Engineer: An arginine with two tyrosines nearby marks the site on our target, a STAS/SEC14 domain-containing protein from Adhaeribacter.

The target is: MLVFEIETVEFEHHPDFKILELRWIKVIEPHSWEILVPKLIEVGNSYQIESIIFDASYAEIQPSIQVVQQLPLSTYIKRLSAILSLKKIARVASGSSTYDQLVQDQYTSGMPANPGIEFKNFEHRYAAIDWVTGKAKLS

The starting minibinder, of 88 residues, is: SRAFYAREMARDLRRLFADGVQMDVFLAVRSFLLKGGGGRPPSKEELRELRAAAEARDIAEVVRLLAQYPNFEKIYRVVLRLFRHRYG

The predicted pose of the binder on its target:
């Protein structure tokens, strides 16, 4: 069920597994994180979310690498510990290896502030779903 | 021919939907359509219908909705790419 959306981002809640999915559907705008992180925390605590999936697989990546450099994503990642029930964060890769590496560097920098939370990268959404649901077969 | 791609898509969707990845199919196809890949833009109503059909695992309805696009063969290639990534 979609629980929040703007032109470039959807939040989808999967209540049976306490999953919140943030999905980029257009261009990634770096200033969006100033709005998205407070909303993630609000929704994450409201639904007692245990897993977040950040899905960049359908995002449009601007040619400029400045998307990540304008606002240090690591600072926003550190704030996710405010979601009290959160255990797992999965990220689904974009179509840009350069962008994915910059984001990975930000996660590496930010995730130590969240010692109770596991983080994994995935190439495909279905693999991220399998991981956050505890390897439940979807067949 | 369009009938050929409809049969091939239905076959591939049967395995994909049996594995519970119908929403991954919807998301991949929606992204392709929104970027103009189908040969015309989708309406909000069409996307809502497609989402509902995928959620219900209604293969025939998904194929029917997608076969209405000028570039139906290219839409099948999106489904085939997901199939290949998952099953080899």
């Amino acid at each position: 069920m979609l629980v929040f959306e703007i032109e470039t981002v959807e939040f989808e809640h999967h209540p049976d597994f306490k999953i919140l999915e943030l999905r980029w559907i257009k261009v990634i705008e770096p200033h969006s994180w100033e709005i998205l992180v407070p909303k993630l925390i609000e929704v994450g605590n409201s639904y007692q979310i245990e897993s977040i999936i950040f899905d960049a697989s359908y995002a449009e990546i601007q040619p400029s690498i400045q998307v990540v450099q304008q606002l240090p994503l690591s600072t926003y990642i550190k704030r996710l510990s405010a979601i009290l029930s959160l255990k797992k964060i999965a990220r689904v890769a974009s179509g840009s290896s350069t962008y994915d590496q910059l984001v990975q560097d930000q996660y590496t920098s930010g995730m130590p502030a969240n010692p109770g939370i596991e983080f994994k990268n995935f190439e495909h959404r279905y693999a991220a779903i399998d991981w956050v649901t505890g390897k439940a077969k979807l067949s | 021919s369009r009938a050929f791609y409809a049969r091939e898509m239905a076959r591939d969707l049967r395995r994909l939907f049996a594995d519970g990845v119908q929403m991954d199919v919807f998301l991949a196809v929606r992204s392709f359509l929104l970027k103009g890949g189908g040969g015309r833009p989708p309406s909000k109503e069409e996307l809502r219908e497609l989402r509902a059909a995928a959620e219900a695992r209604d293969i025939a309805e998904v194929v029917r909705l997608l076969a209405q696009y000028p570039n139906f063969e290219k839409i099948y290639r999106v489904v085939l790419r997901l199939f290949r990534h998952r099953y080899g």

How do they meet?

Analyst: All the structures and binding effects here are computed, not measured. On the binder's second helix, D24 forms a salt bridge with that arginine, target R125, while L27, A28 and S31 lie against target Y58. Binder R30 and R51 pair with target E10 and E12, respectively.

Engineer: Does L to M at position 27, with S to D at 31, improve complementarity?

Analyst: No, predicted binding is about the same. Binder L27 rests on target R23, Y58 and R125, and S31 on target Y58. The mutant docks differently, with neither new residue in lasting contact, so the contacts don't explain the tie. The starting design stays.

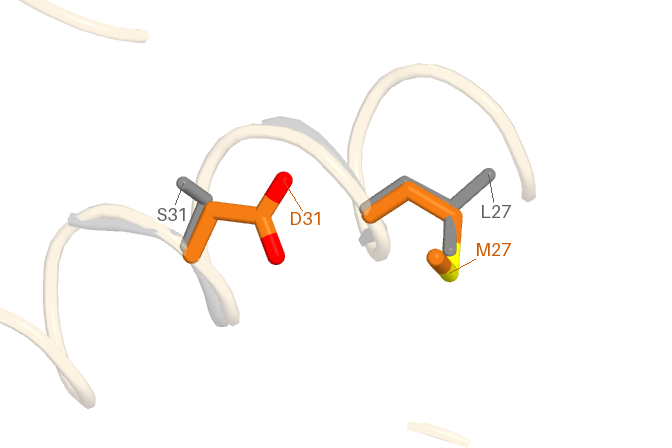
L to M at 27 and S to D at 31, with the old binder overlaid on the new pose, old side chains gray, new ones orange, and no target residue near enough to appear in blue. The close-ups each come from a single predicted structure, whose polar contacts are dashed; the text follows the consensus of the predictions, so the two can differ.

Engineer: Is A to W at position 28, with R to W at 86, neutral for binding?

Analyst: No, it's predicted to be very detrimental. Binder A28 sits against target Y58, and R86, on the fifth helix, grazes target Y126. The mutant has no reliable placement. Crowding is plausible, but either tryptophan could be responsible.

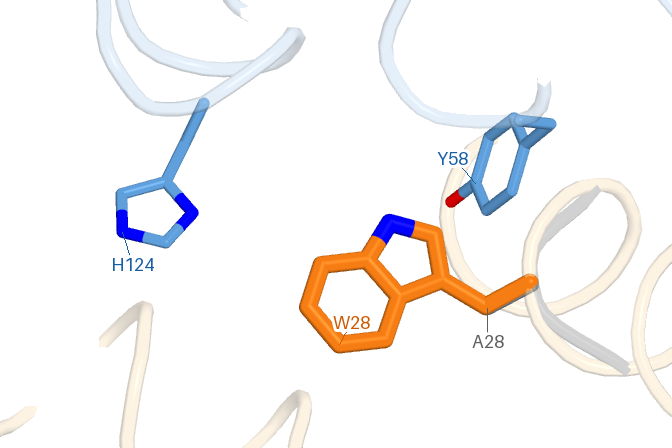
A to W at 28, overlaid on the earlier pose beside target Y58 and H124.

Engineer: Does D to E at position 24 make a weaker or stronger partner?

Analyst: Weaker, the predictions suggest. The aspartate pairs with target R125, whereas the glutamate mutant cannot be placed with confidence. The charge is unchanged, so side-chain length seems to matter.

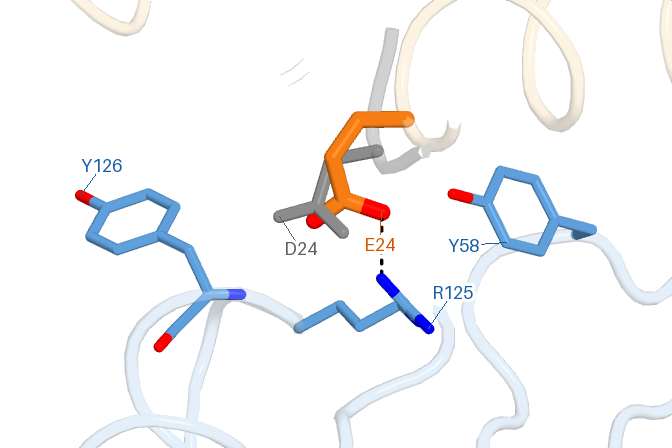
D to E at 24, with target Y58, R125 and Y126.

Engineer: How does binding shift, if at all, with L to Y at position 27 and H to A at 85?

Analyst: Predicted binding shifts upward. Binder Y27 keeps leucine's packing and adds hydrogen bonds to target E12 and R23, while A85 touches target H124 as the histidine does. Binder V21 gains contact with target Y126, and A28 loosens against target Y58. A ring with a hydroxyl plausibly suits this charged patch, though neither substitution is tested alone. Both enter the best design so far.

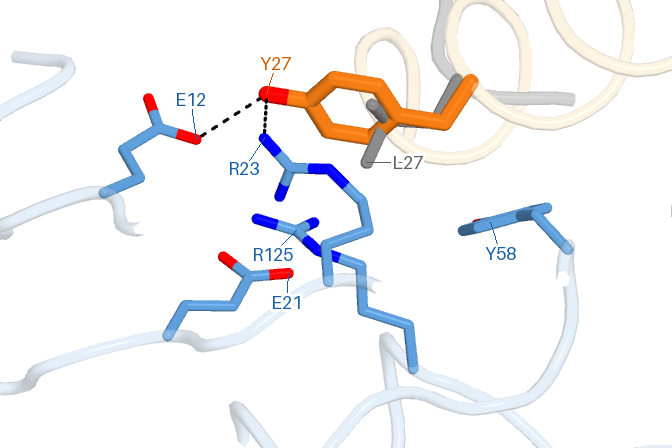
L to Y at 27, with target E12, E21, R23, Y58 and R125.

Engineer: Does S to D at position 31, with K to R at 35, improve the fit?

Analyst: No, modelled binding worsens. On the binder's second helix, S31 meets target Y58 and K35 meets target E60. The mutant sits differently, and neither replacement holds a contact.

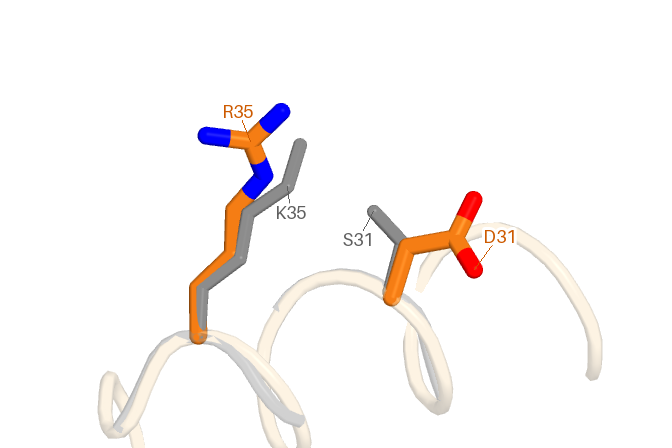
S to D at 31 and K to R at 35, with the old binder overlaid on the new pose.

Engineer: Is D to A at position 24, with K to H at 35, a neutral change?

Analyst: No, it's computed to be detrimental. Binder D24 now bonds to the backbone of target Y126 as well as pairing with R125, and K35 lies against target E60. These contacts vanish as the binder repositions, perhaps because complementary charges are lost.

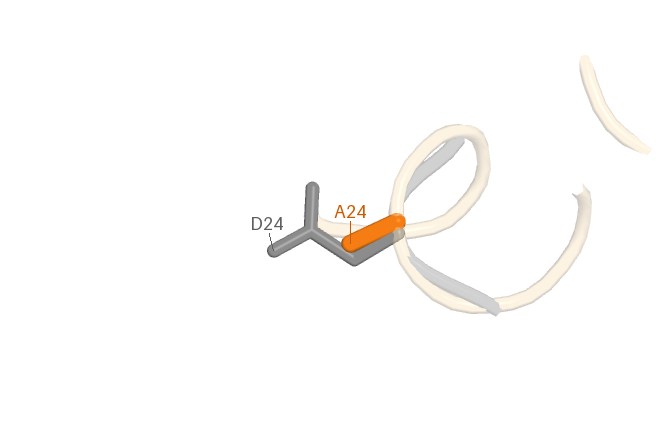
D to A at 24, with the old binder overlaid on the new pose.

Engineer: Is the mutant with K to E at position 35 a weaker or stronger partner?

Analyst: Weaker, by prediction. The binding arrangement changes, and the glutamate finds no steady partner. Lysine's neighbour is target E60, so reversing the charge probably brings repulsion.

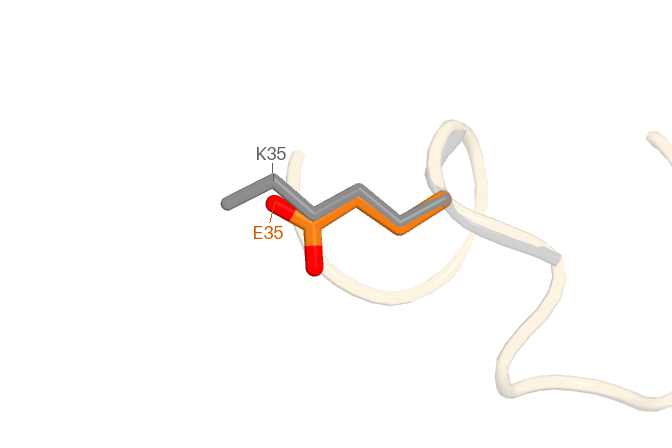
K to E at 35, with the old binder overlaid on the new pose.

Engineer: Can you tell me whether binding shifts with R to A at position 11?

Analyst: It's expected to shift upward. This position is on the binder's first helix, where neither residue touches the target consistently, so contacts don't explain the gain. A11 joins the best design so far.

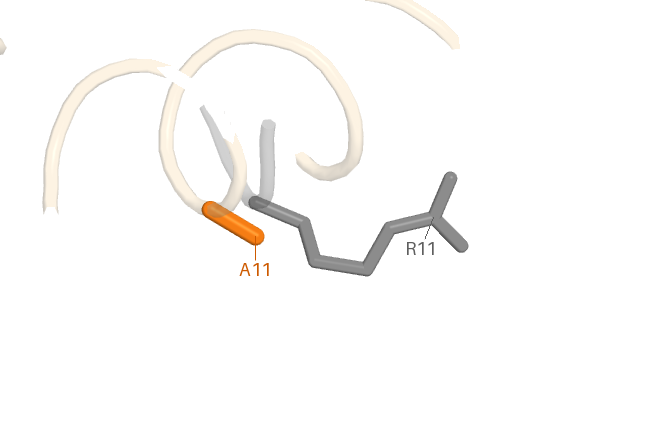
R to A at 11, with no target residue near enough to draw.

Engineer: Does A to Y at position 28, with K to W at 35, improve complementarity?

Analyst: No, predicted binding worsens sharply. Binder A28 only brushes target Y58, while K35 bonds to that tyrosine's backbone and rests on target E60. The mutant yields no convincing complex. Added bulk, the missing lysine or both may be responsible.

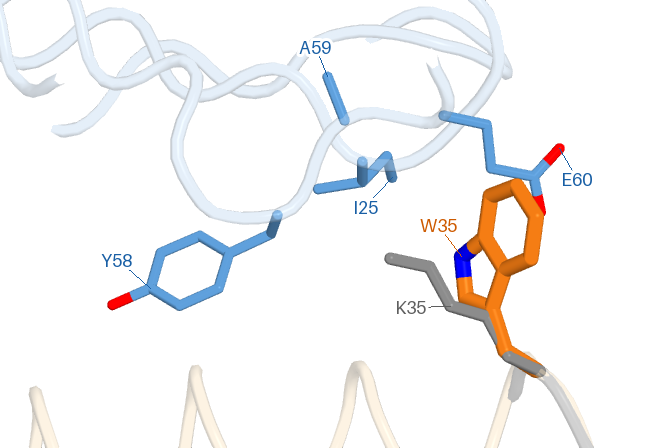
K to W at 35, overlaid on the earlier pose beside target I25, Y58, A59 and E60.

Engineer: Is D to N at position 24, with A to S at 28, neutral?

Analyst: No, it's highly detrimental in the predictions, and the binder's placement becomes uncertain. Asparagine resembles aspartate in shape but cannot form the salt bridge to target R125. That is a likely cause, though the serine near target Y58 may contribute.

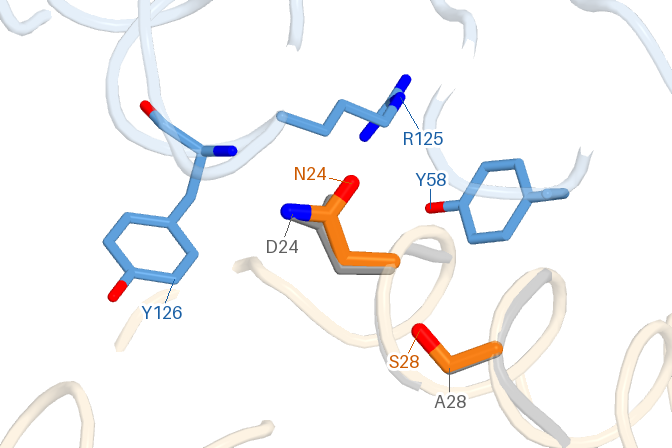
D to N at 24 and A to S at 28, overlaid on the earlier pose beside target Y58, R125 and Y126.

Engineer: Does D to L at position 24 give a weaker or stronger partner?

Analyst: Far weaker, as modelled, with no dependable docking. Leucine's nonpolar side chain can neither pair with target R125 nor hydrogen-bond to the backbone of target Y126, and hydrophobic bulk apparently cannot compensate.

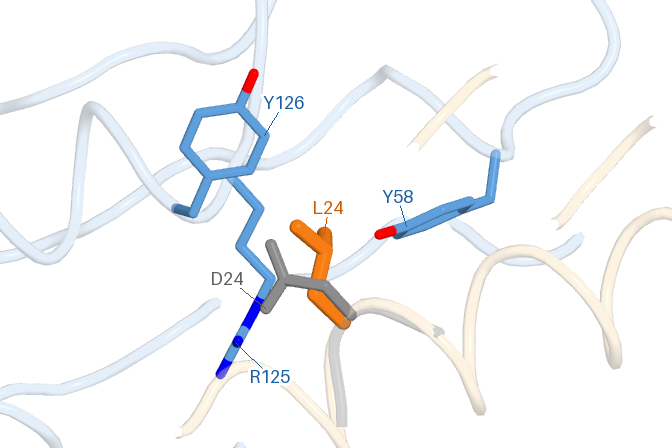
D to L at 24, overlaid on the earlier pose beside target Y58, R125 and Y126.

Engineer: Which way, if any, does binding move with V to L at position 21 and A to K at 28?

Analyst: Upward, according to the predictions. On the second helix, binder L21 keeps valine's contact with target Y126, and K28 lies against target Y58, which alanine only skims. Binder D24 stops packing against Y126 but keeps the hydrogen bond. Longer, flexible side chains may reach the tyrosines better, though their contributions can't be separated. Both join the best design so far.

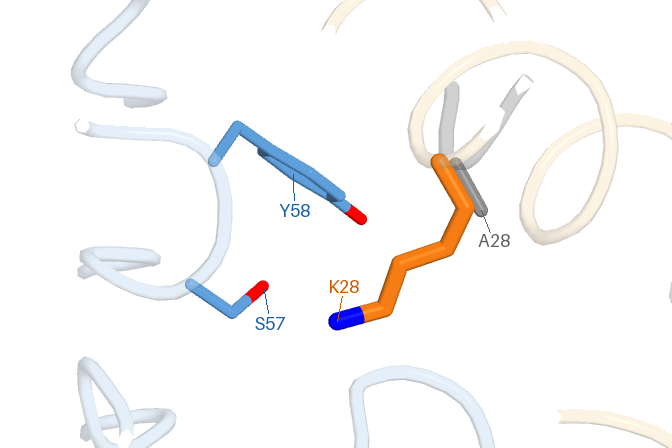
A to K at 28, with target S57 and Y58.

Engineer: Does D to N at position 24, with R to M at 86, improve the interface?

Analyst: No, computed binding falls steeply, and no trustworthy arrangement emerges. Binder D24 loses the charge that pairs with target R125, and R86, which now rests on target Y126, is replaced too. The earlier mutants point toward position 24 without clearing 86.

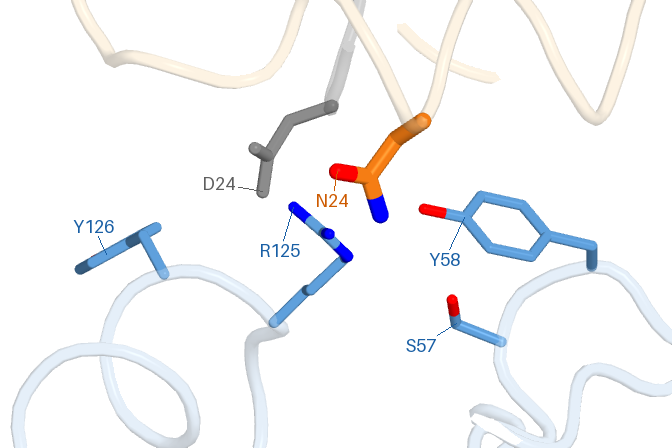
D to N at 24, with target S57, Y58, R125 and Y126.

Engineer: Is D to L at position 12, with S to H at 31, neutral for binding?

Analyst: No, it's predicted to be detrimental. Neither residue at 12, on the binder's first helix, engages the target steadily. Binder H31 keeps serine's packing and hydrogen bond with target Y58, so the contacts leave this loss unexplained.

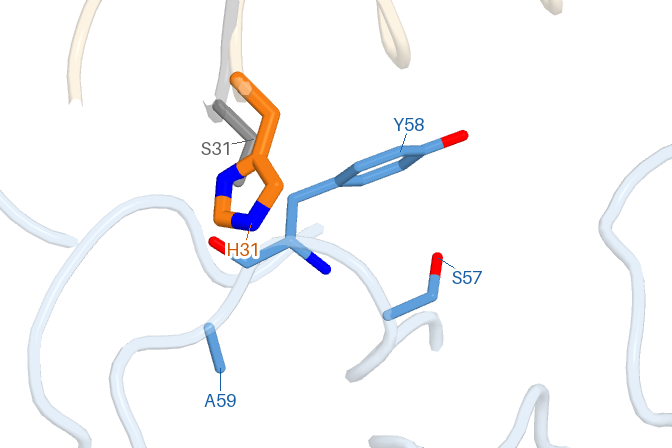
S to H at 31, with target S57, Y58 and A59.

Engineer: With D to P at position 24 and L to K at 82, is the binder weaker or stronger?

Analyst: Much weaker, the modelling suggests, with no credible placement. Proline removes the salt bridge to target R125 and may strain the helix. On the fifth helix, lysine puts a charge where binder L82 lies against target Y126. Either could hurt.

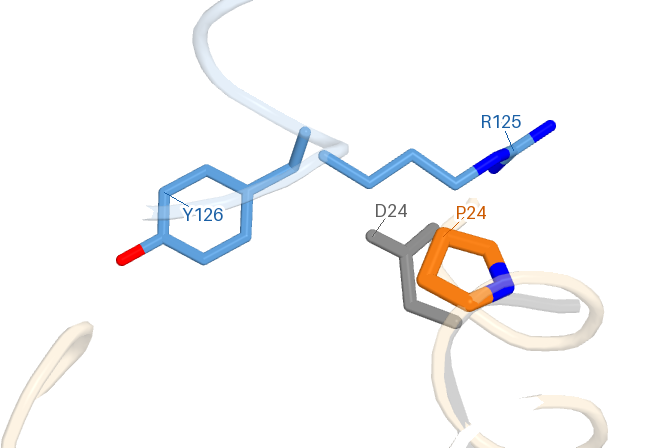
D to P at 24, overlaid on the earlier pose beside target R125 and Y126.

Engineer: How does binding shift, if at all, with M to Q at position 23 and D to S at 24?

Analyst: Predicted binding shifts far downward, and the complex is left unresolved. Binder M23 only grazes target R125, whereas D24 pairs with it, so the short, uncharged serine is the likelier cause.

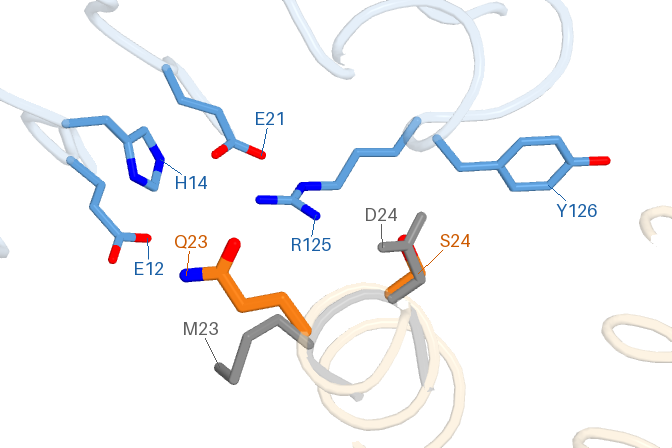
D to S at 24 and M to Q at 23, overlaid on the earlier pose beside target E12, H14, E21, R125 and Y126.

Engineer: Which design is best overall?

Analyst: The one with R to A at 11, V to L at 21, L to Y at 27, A to K at 28 and H to A at 85. It is predicted to bind far better than the start, with a confidently modelled interface.

Its sequence is: SRAFYAREMAADLRRLFADGLQMDVFYKVRSFLLKGGGGRPPSKEELRELRAAAEARDIAEVVRLLAQYPNFEKIYRVVLRLFRARYG

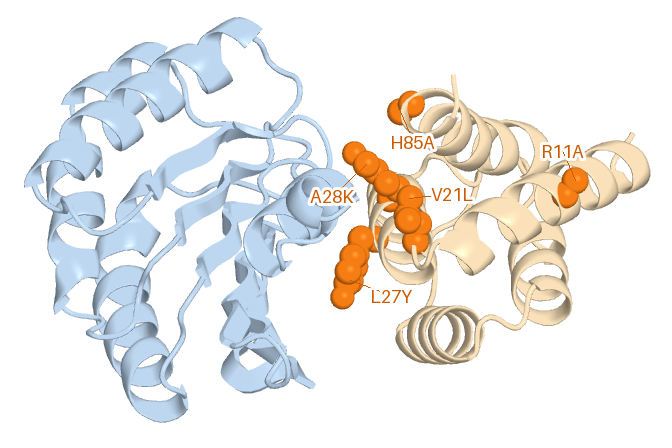
The final complex, with the target pale blue, the binder pale orange and side chains that differ from the start as orange spheres.

Engineer: What does this target want from a binder?

Analyst: The predictions favor an interface carried by the binder's second helix, above all by aspartate at 24 against target R125. They favor lysine at 35 near target E60 and, on evidence from paired substitutions, tyrosine at 27 reaching target E12 and R23. Binder K28 and a small, polar S31 meet target Y58, while binder L21, L82 and R86 cover target Y126. Arginines at 30 and 51 pair with target glutamates, though neither is varied.

The predictions argue against replacing binder D24, even with glutamate, or making position 35 acidic. Large aromatics at 28 also look risky, although they appear only alongside other substitutions.